# Tuning a nanobody against a cupin domain protein

The starting design was a 121-residue nanobody (VHH) that sat against its target using both CDR3 and one face of its framework. The target was a cupin domain-containing protein from an unclassified Mesorhizobium.

Target sequence: MHVAAANGAAGLCIFEQWVGPGSGAPTHAHMVEEVLTVIAGEAEMWVDDRRAVLAAGQSLIIPAHRKHGFRNVASGTLHIHAVLASPIFEASFDGAAEPVRRWTA

Starting design: QVQLVETGGGLVQPGGSLRLSCTASGFTVSSYFMHWVRQAPGKGLEWLSSIQAKSDKTSYADSVKGRFTISRDNAKNTLYLQMNSLQPDDTAVYFCARDNDDGYGFAMDYWGQGTQVTVSS

The two are predicted to dock like this:
């Protein structure tokens, strides 16, 4: 985590992830807009029923409330940078009753 | 070295049951949120169930609630998924996964190789 409510952010959450081959984020949603950028490697990303493979330097805008996920489809480490339009990371797995929250004040 | 190994998959008829096992090495399963996830052909990763670290509180996706049960045996360092009333739509590769809740966002950090479950008459 680089920027969040936990270290004084008022409107944004910024973090990075390093994801091994075959690993990823299951389908989930946020209450706010997210931008995912591939820094290195390749990720299969989906938003609702649409799918694409993103490579280094490519970004995806995920509108608020849209179901999405990603998986490392290459043999090396996937490096992702993420920005959420909220100072608190909150995400809900598809079909879950409760969200996951991180980096609160 | 962290490893997760899923076993117990196979071919089963509609309405049948299976129990999946996930044996962990290199960490203690009771110290992490643990998940079951599946991937059907041509689909994305579907979260199914979680069990919380230390508290044994569980959660389920609506699609499996009432049919699937997550549990853990701390003495064997093993996670389980009991699957009942299986239907063809449950056909998928099933993975156990360790949560990445220590500041790396939402992706789970370690997954097993998966075990195939096929529901077919």
């Amino acid at each position: 985590m680089h920027v969040a409510a936990a270290n004084g952010a008022a409107g944004l959450c910024i973090f990075e992830q390093w994801v091994g081959p075959g690993s990823g984020a299951p389908t989930h949603a946020h209450m706010v807009e997210e931008v995912l950028t591939v820094i290195a490697g390749e990720a299969e990303m989906w938003v609702d029923d649409r799918r694409a493979v993103l490579a280094a330097g490519q970004s995806l805008i995920i509108p608020a409330h849209r179901k999405h996920g990603f998986r490392n489809v290459a043999s090396g480490t996937l490096h992702i940078h993420a920005v959420l339009a909220s100072p608190i990371f909150e995400a809900s797995f598809d079909g879950a009753a409760e969200p996951v929250r991180r980096w609160t004040a | 070295q962290v490893q997760l190994v899923e076993t117990g998959g196979g071919l089963v008829q509609p309405g049948g049951s299976l129990r999946l096992s996930c044996t962990a090495s290199g960490f203690t399963v009771s110290s992490y949120f643990m998940h079951w996830v599946r991937q059907a052909p041509g689909k994305g990763l579907e979260w199914l169930s979680s069990i919380q670290a230390k508290s044994d509180k569980t959660s389920y996706a609506d699609s499996v609630k009432g049919r699937f049960t997550i549990s853990r045996d701390n003495a064997k360092n093993t996670l389980y998924l009991q699957m009942n009333s299986l239907q063809p739509d449950d056909t998928a590769v099933y993975f156990c996964a360790r949560d990445n809740d220590d500041g790396y966002g939402f992706a789970m950090d370690y997954w097993g190789q998966g075990t195939q479950v096929t529901v077919s008459s």

Nothing here was measured; structures and outcomes alike are computed predictions. Numbering runs sequentially along each chain rather than by an antibody scheme.

In the binder's framework, Val37, Leu45 and Trp47 gathered around target Pro26, and Leu45 formed backbone hydrogen bonds with target Thr27. From CDR3, Asp99 made a salt bridge with target Arg102, while Phe106 rested on a largely aromatic patch. Each candidate was made by mutating the running best, initially this design.

## CDR3 and the aromatic patch

The first candidate, p.Phe106His, replaced the ring that lay against target His28, Phe89, Ala91, Phe93 and Val100. Predicted binding deteriorated sharply versus the running best. No reliable pose emerged, but histidine is smaller and more polar than phenylalanine and probably suited this greasy surface poorly.

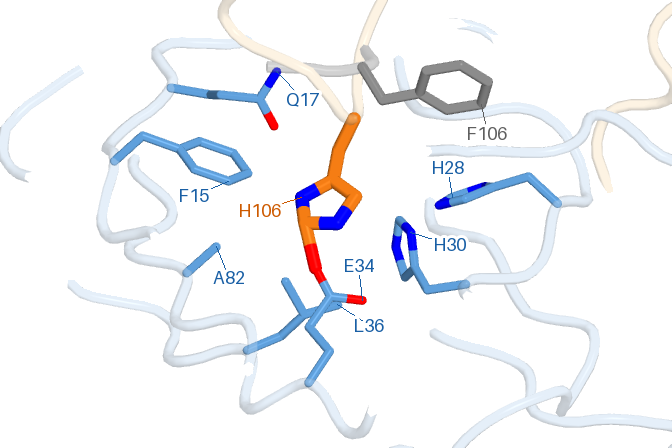
Close-up of p.Phe106His, with the old side chain gray, the new one orange and target residues, including Phe15, Gln17 and His28, blue. These views use one predicted model apiece and draw its polar contacts as dashes; only those that persist from model to model count as bonds in the text.

Next, p.Gly105Trp altered a glycine whose backbone hydrogen-bonded to target Arg102. Under this mutation, modelled affinity moved steeply downward. The binder could not be placed with confidence; perhaps the loop had no room for an indole, or needed glycine's backbone freedom.

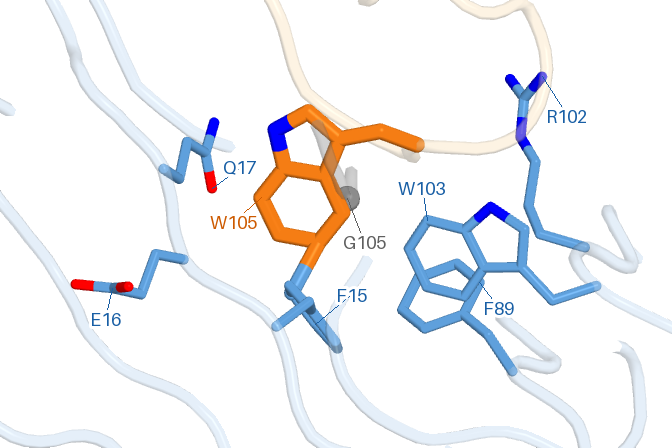
The site of p.Gly105Trp, with target Phe15, Arg102 and Trp103.

Combining p.Gly105Tyr with p.Phe106Pro changed both the glycine bonded to target Arg102 and the ring on the aromatic patch. The pair seemed to hurt badly in the prediction. With no dependable pose, the blame could not be divided, though the loss fit the idea that position 105 dislikes bulk.

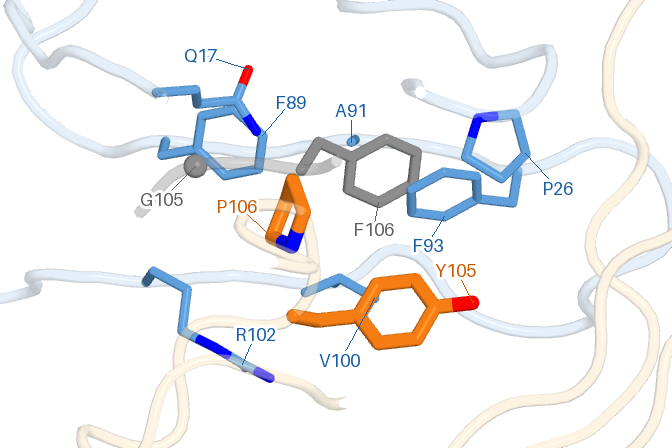
Mutations p.Gly105Tyr and p.Phe106Pro, with target Phe89, Phe93 and Arg102.

The mutation p.Ala107Ile enlarged a methyl group that touched target Phe70. Against the running best, predicted binding was far weaker. The placement was uncertain, so crowding by a beta-branched side chain next to binder Phe106 is only a possible explanation.

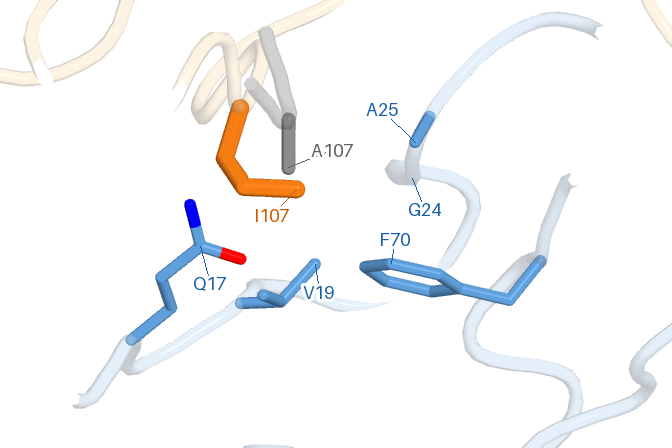
The site of p.Ala107Ile, with target Gly24, Ala25 and Phe70.

## The earlier stretch of CDR3

One candidate paired p.Asp101Tyr with p.Tyr104Phe. Binder Asp101 only grazed target Arg102, while Tyr104 leaned on target Trp18 and made a backbone hydrogen bond to target Gln17. The computed effect on binding was negative. No trustworthy contacts were available to separate the loss of a charge, the added ring and the missing hydroxyl.

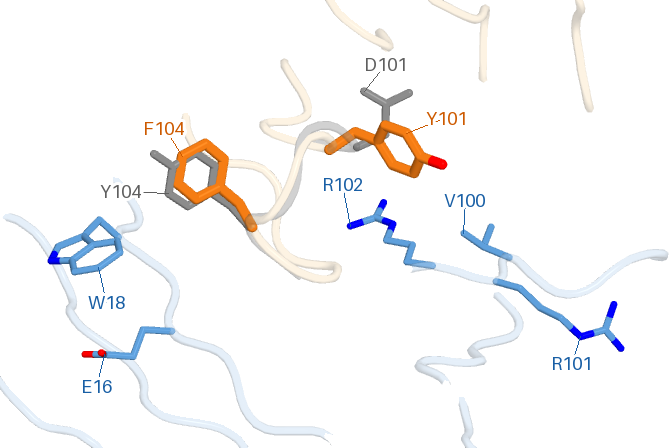
Mutations p.Asp101Tyr and p.Tyr104Phe, with target Glu16, Trp18 and Arg102.

With p.Gly103Asp, an acid replaced a glycine that shared a backbone hydrogen bond with target Met1. Predicted binding held roughly steady, and the mutation was not kept. The aspartate lost that bond and merely brushed target His2 and Trp103, while binder Phe95 gained contact with target Arg71. These changes may have cancelled out.

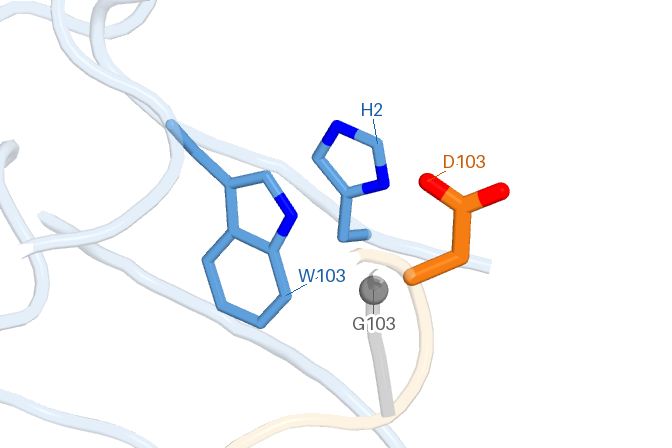
The site of p.Gly103Asp, with target His2 and Trp103.

Then p.Asp101Glu lengthened the acid that skimmed target Arg102. Modelled affinity hardly moved, so the starting design stayed in place. The glutamate found no lasting partner, suggesting that this side chain contributed little directly.

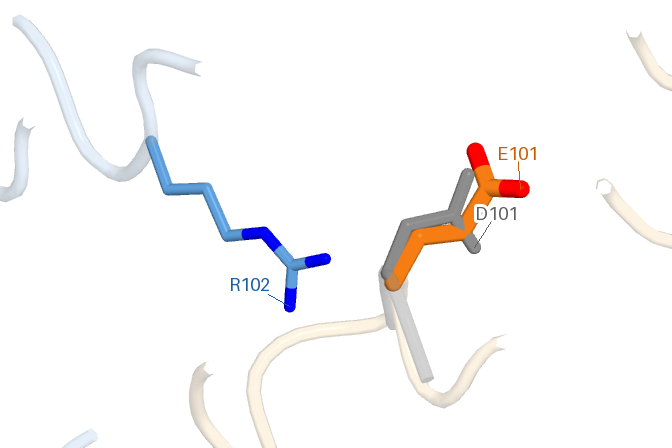
The site of p.Asp101Glu, with target Arg102.

## CDR3 positions 106 and 107

The mutation p.Phe106Arg put a positive charge where the ring had met target Phe89, Phe93 and their neighbors. The change was predicted to hurt severely. No convincing pose formed. As with histidine, a polar group was probably a poor exchange for buried hydrophobic surface.

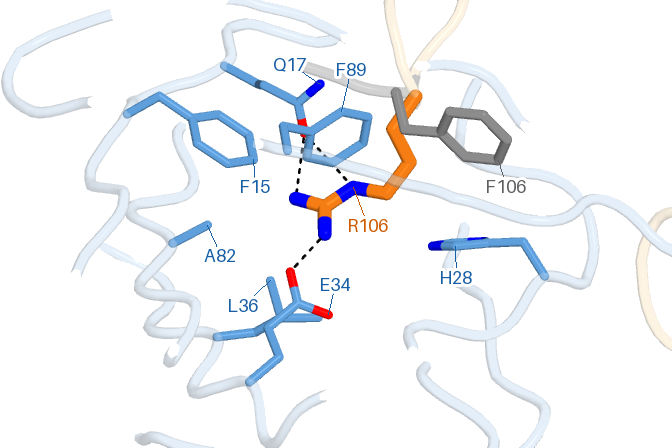
The site of p.Phe106Arg, with target His28, Glu34 and Phe89.

Another candidate joined p.Phe106Pro to p.Ala107Phe, changing that same ring and the alanine beside target Phe70. Against the running best, predicted binding was far stronger, and both mutations were carried forward.

Binder Phe107 took over the aromatic patch, touching target Ala25, His28, Phe89, Ala91 and Phe93. Binder Pro106 settled against target Phe15, Gln17, Phe89 and Trp103, with a backbone hydrogen bond to Arg102. Framework Gln39 also gained packing against target Arg71. The pair apparently kept a ring on the patch while covering the adjacent surface too, though this candidate alone could not apportion the credit.

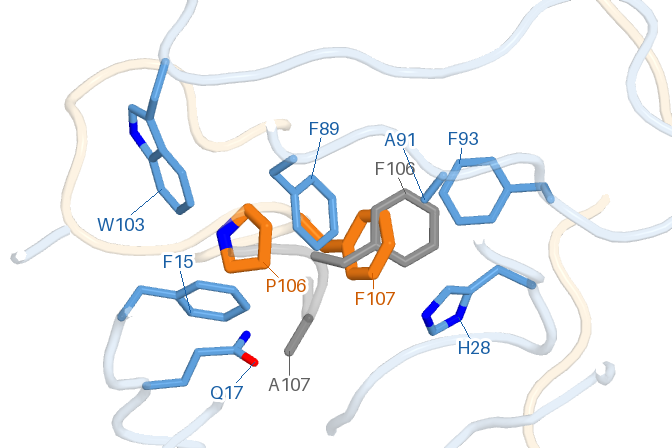
Mutations p.Phe106Pro and p.Ala107Phe, with target Phe15, His28, Phe89 and Phe93.

## The CDR3 base and CDR2

Together, p.Asp99Gly and p.Gly103Ala changed the acid paired with target Arg102 and a glycine that by now had no stable contact. The predicted effect on binding was strongly negative. The pose became unreliable. Losing the salt bridge is a plausible cause, but either mutation could also have disturbed the loop.

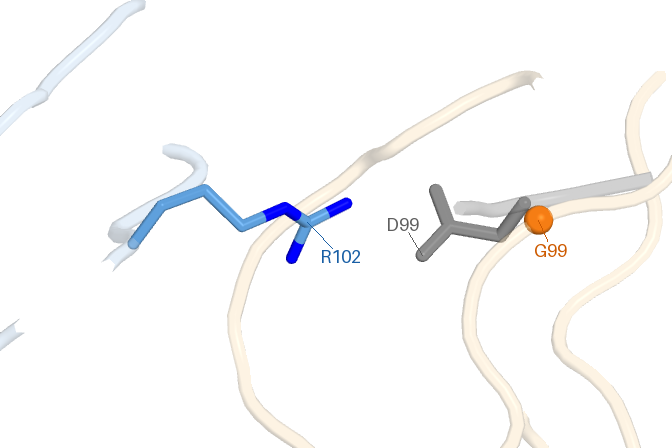
The p.Asp99Gly site with target Arg102, the variant laid onto the earlier design's pose.

In CDR2, p.Gln52Lys replaced a residue with no consistent target contact. Computed binding deteriorated greatly versus the running best. The lysine found no partner either, yet the pose shifted: CDR3 gained contacts, while framework Gln39, Leu45 and Asp62 lost packing against target Arg71, Gly24 and Gly95, respectively. The local contacts did not explain the shift.

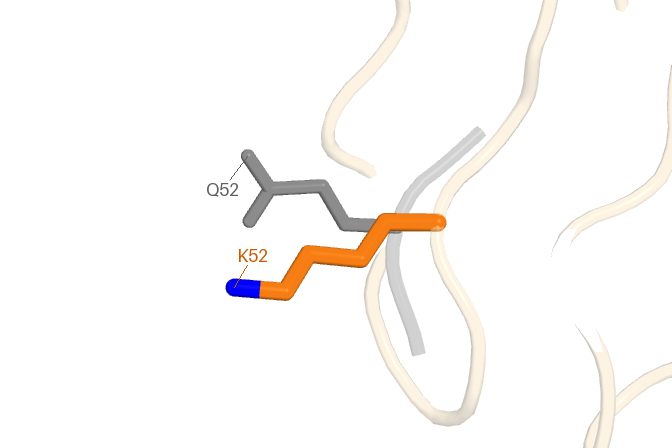
The site of p.Gln52Lys, with no target residue near enough to draw.

## CDR3 beside target Phe93

The mutation p.Met108Phe exchanged a flexible side chain lying on target Pro26 and Phe93 for a ring. Predicted affinity moved upward, making this the running best. The phenylalanine kept the same partners, binder Phe107 reached target Val100, and binder Asp62 let go of target Gly95. A flat, stiffer side chain probably fitted better against the proline and phenyl rings.

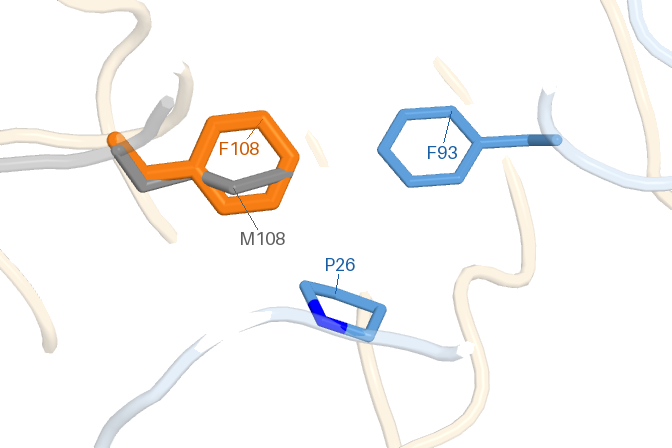
The site of p.Met108Phe, with target Pro26 and Phe93.

Next door, p.Phe107Leu replaced the ring spanning target Ala25, His28, Phe89, Ala91, Phe93 and Val100. In the model, this seemed to hurt a great deal. Leucine retained only target Ala25, Phe89 and Phe93, suggesting that the patch needed a ring's breadth as well as its hydrophobicity.

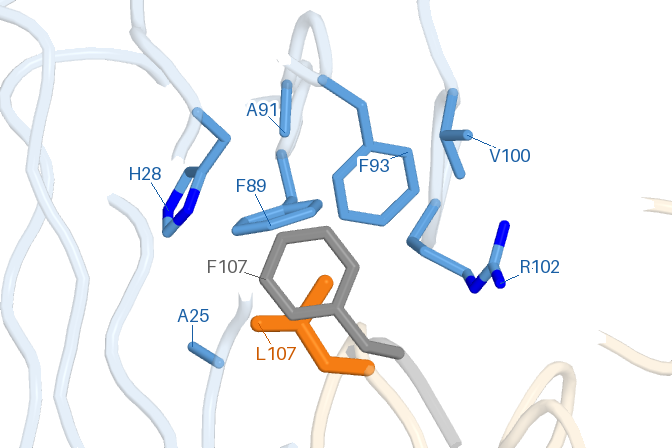
The site of p.Phe107Leu, with target Ala25, His28, Phe89 and Phe93.

## The middle of CDR3

With p.Tyr104Pro, proline replaced a tyrosine that now made only glancing contact with target Met1 and Trp103. Against the running best, expected binding was stronger, and the mutation was kept. The proline nestled against target Trp18 and formed a backbone hydrogen bond with target Met1, while binder Asp62 regained target Gly95. Proline's restricted backbone may have held the loop in a useful shape.

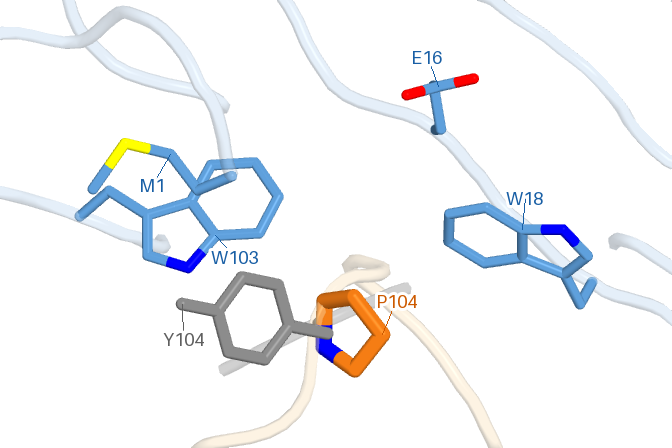
The site of p.Tyr104Pro, with target Met1, Trp18 and Trp103.

The reversion p.Pro106Phe removed the proline that touched target Phe15, Gln17, Phe89 and Trp103 and bonded to Arg102. Its predicted effect on binding was negative. The ring reached target Ala25 and Phe70 but left Trp103, and its backbone bond switched to Gln17. Binder Pro104 lost target Trp18, and framework contacts around target Gly95 rearranged. With binder Phe107 occupying the patch, compact proline seemed the better neighbor.

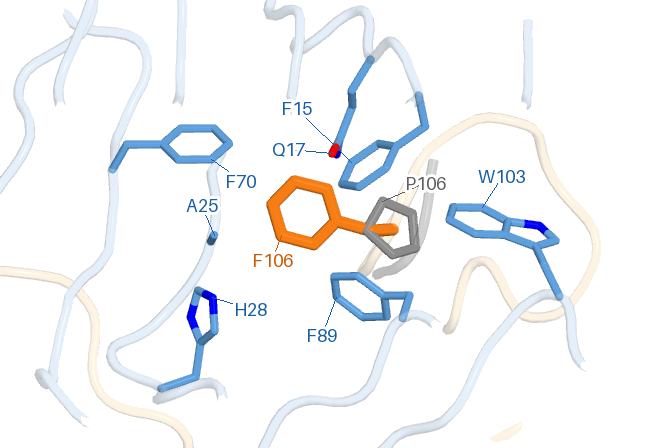
The site of p.Pro106Phe, with target Phe15, Gln17, Phe70 and Phe89.

The reversion p.Phe107Ala removed the ring lying on target Ala25, His28, Phe89, Ala91 and Phe93. Modelled binding deteriorated sharply versus the running best. Alanine touched only target Ala25 and Phe70. Binder Pro106 picked up target Ala25 and His28, while Pro104 lost target Met1 and Trp18. The prolines apparently could not compensate for the missing ring.

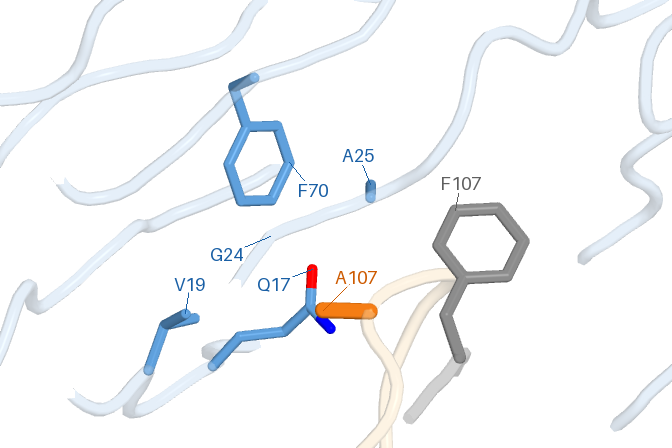
The p.Phe107Ala site with target Ala25 and Phe70, the old binder laid onto the new pose.

The mutation p.Gly103Tyr added a large side chain where glycine had just brushed target Trp103. Predicted affinity moved downward. The tyrosine hydrogen-bonded to the backbone of target Trp18, so the contacts did not explain the loss; the loop may have paid a conformational price for the bulk.

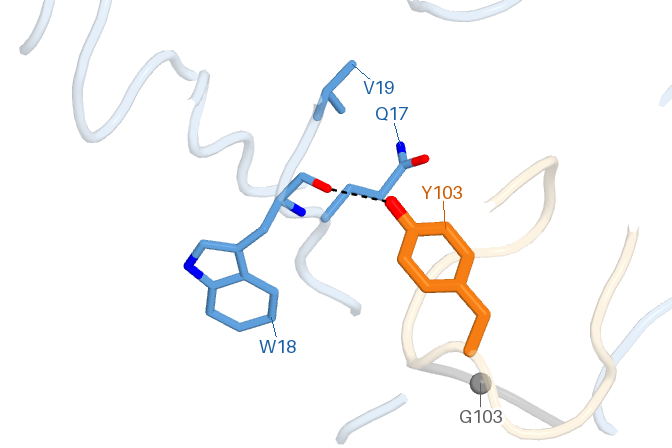
The site of p.Gly103Tyr, with target Gln17, Trp18 and Val19.

## The whole interface

The best design overall carried p.Tyr104Pro, p.Phe106Pro, p.Ala107Phe and p.Met108Phe. It was predicted to bind far better than the start, with a confidently modelled interface.

Final design: QVQLVETGGGLVQPGGSLRLSCTASGFTVSSYFMHWVRQAPGKGLEWLSSIQAKSDKTSYADSVKGRFTISRDNAKNTLYLQMNSLQPDDTAVYFCARDNDDGPGPFFDYWGQGTQVTVSS

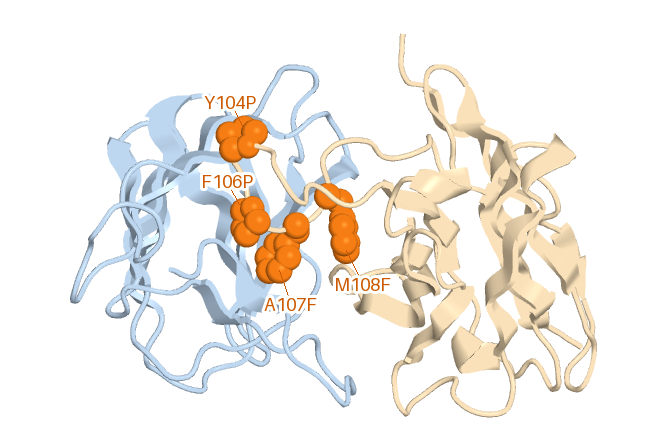
The final complex, with the target pale blue, the binder pale orange and side chains differing from the start as orange spheres.

For this target, the predictions favored a broad aromatic ring on the patch around target His28, Phe89 and Phe93, best supplied by binder Phe107 with compact Pro106 beside it. They also favored binder Phe108 against target Pro26 and Phe93, and binder Pro104 against target Trp18. The salt bridge from binder Asp99 to target Arg102 persisted, as did the framework cluster around target Pro26, although neither was tested in isolation.

The predictions disfavored polar or charged residues at binder position 106, smaller replacements for Phe107, bulky rings at 103 or 105, and lysine at 52, even though that position made no lasting contact with the target.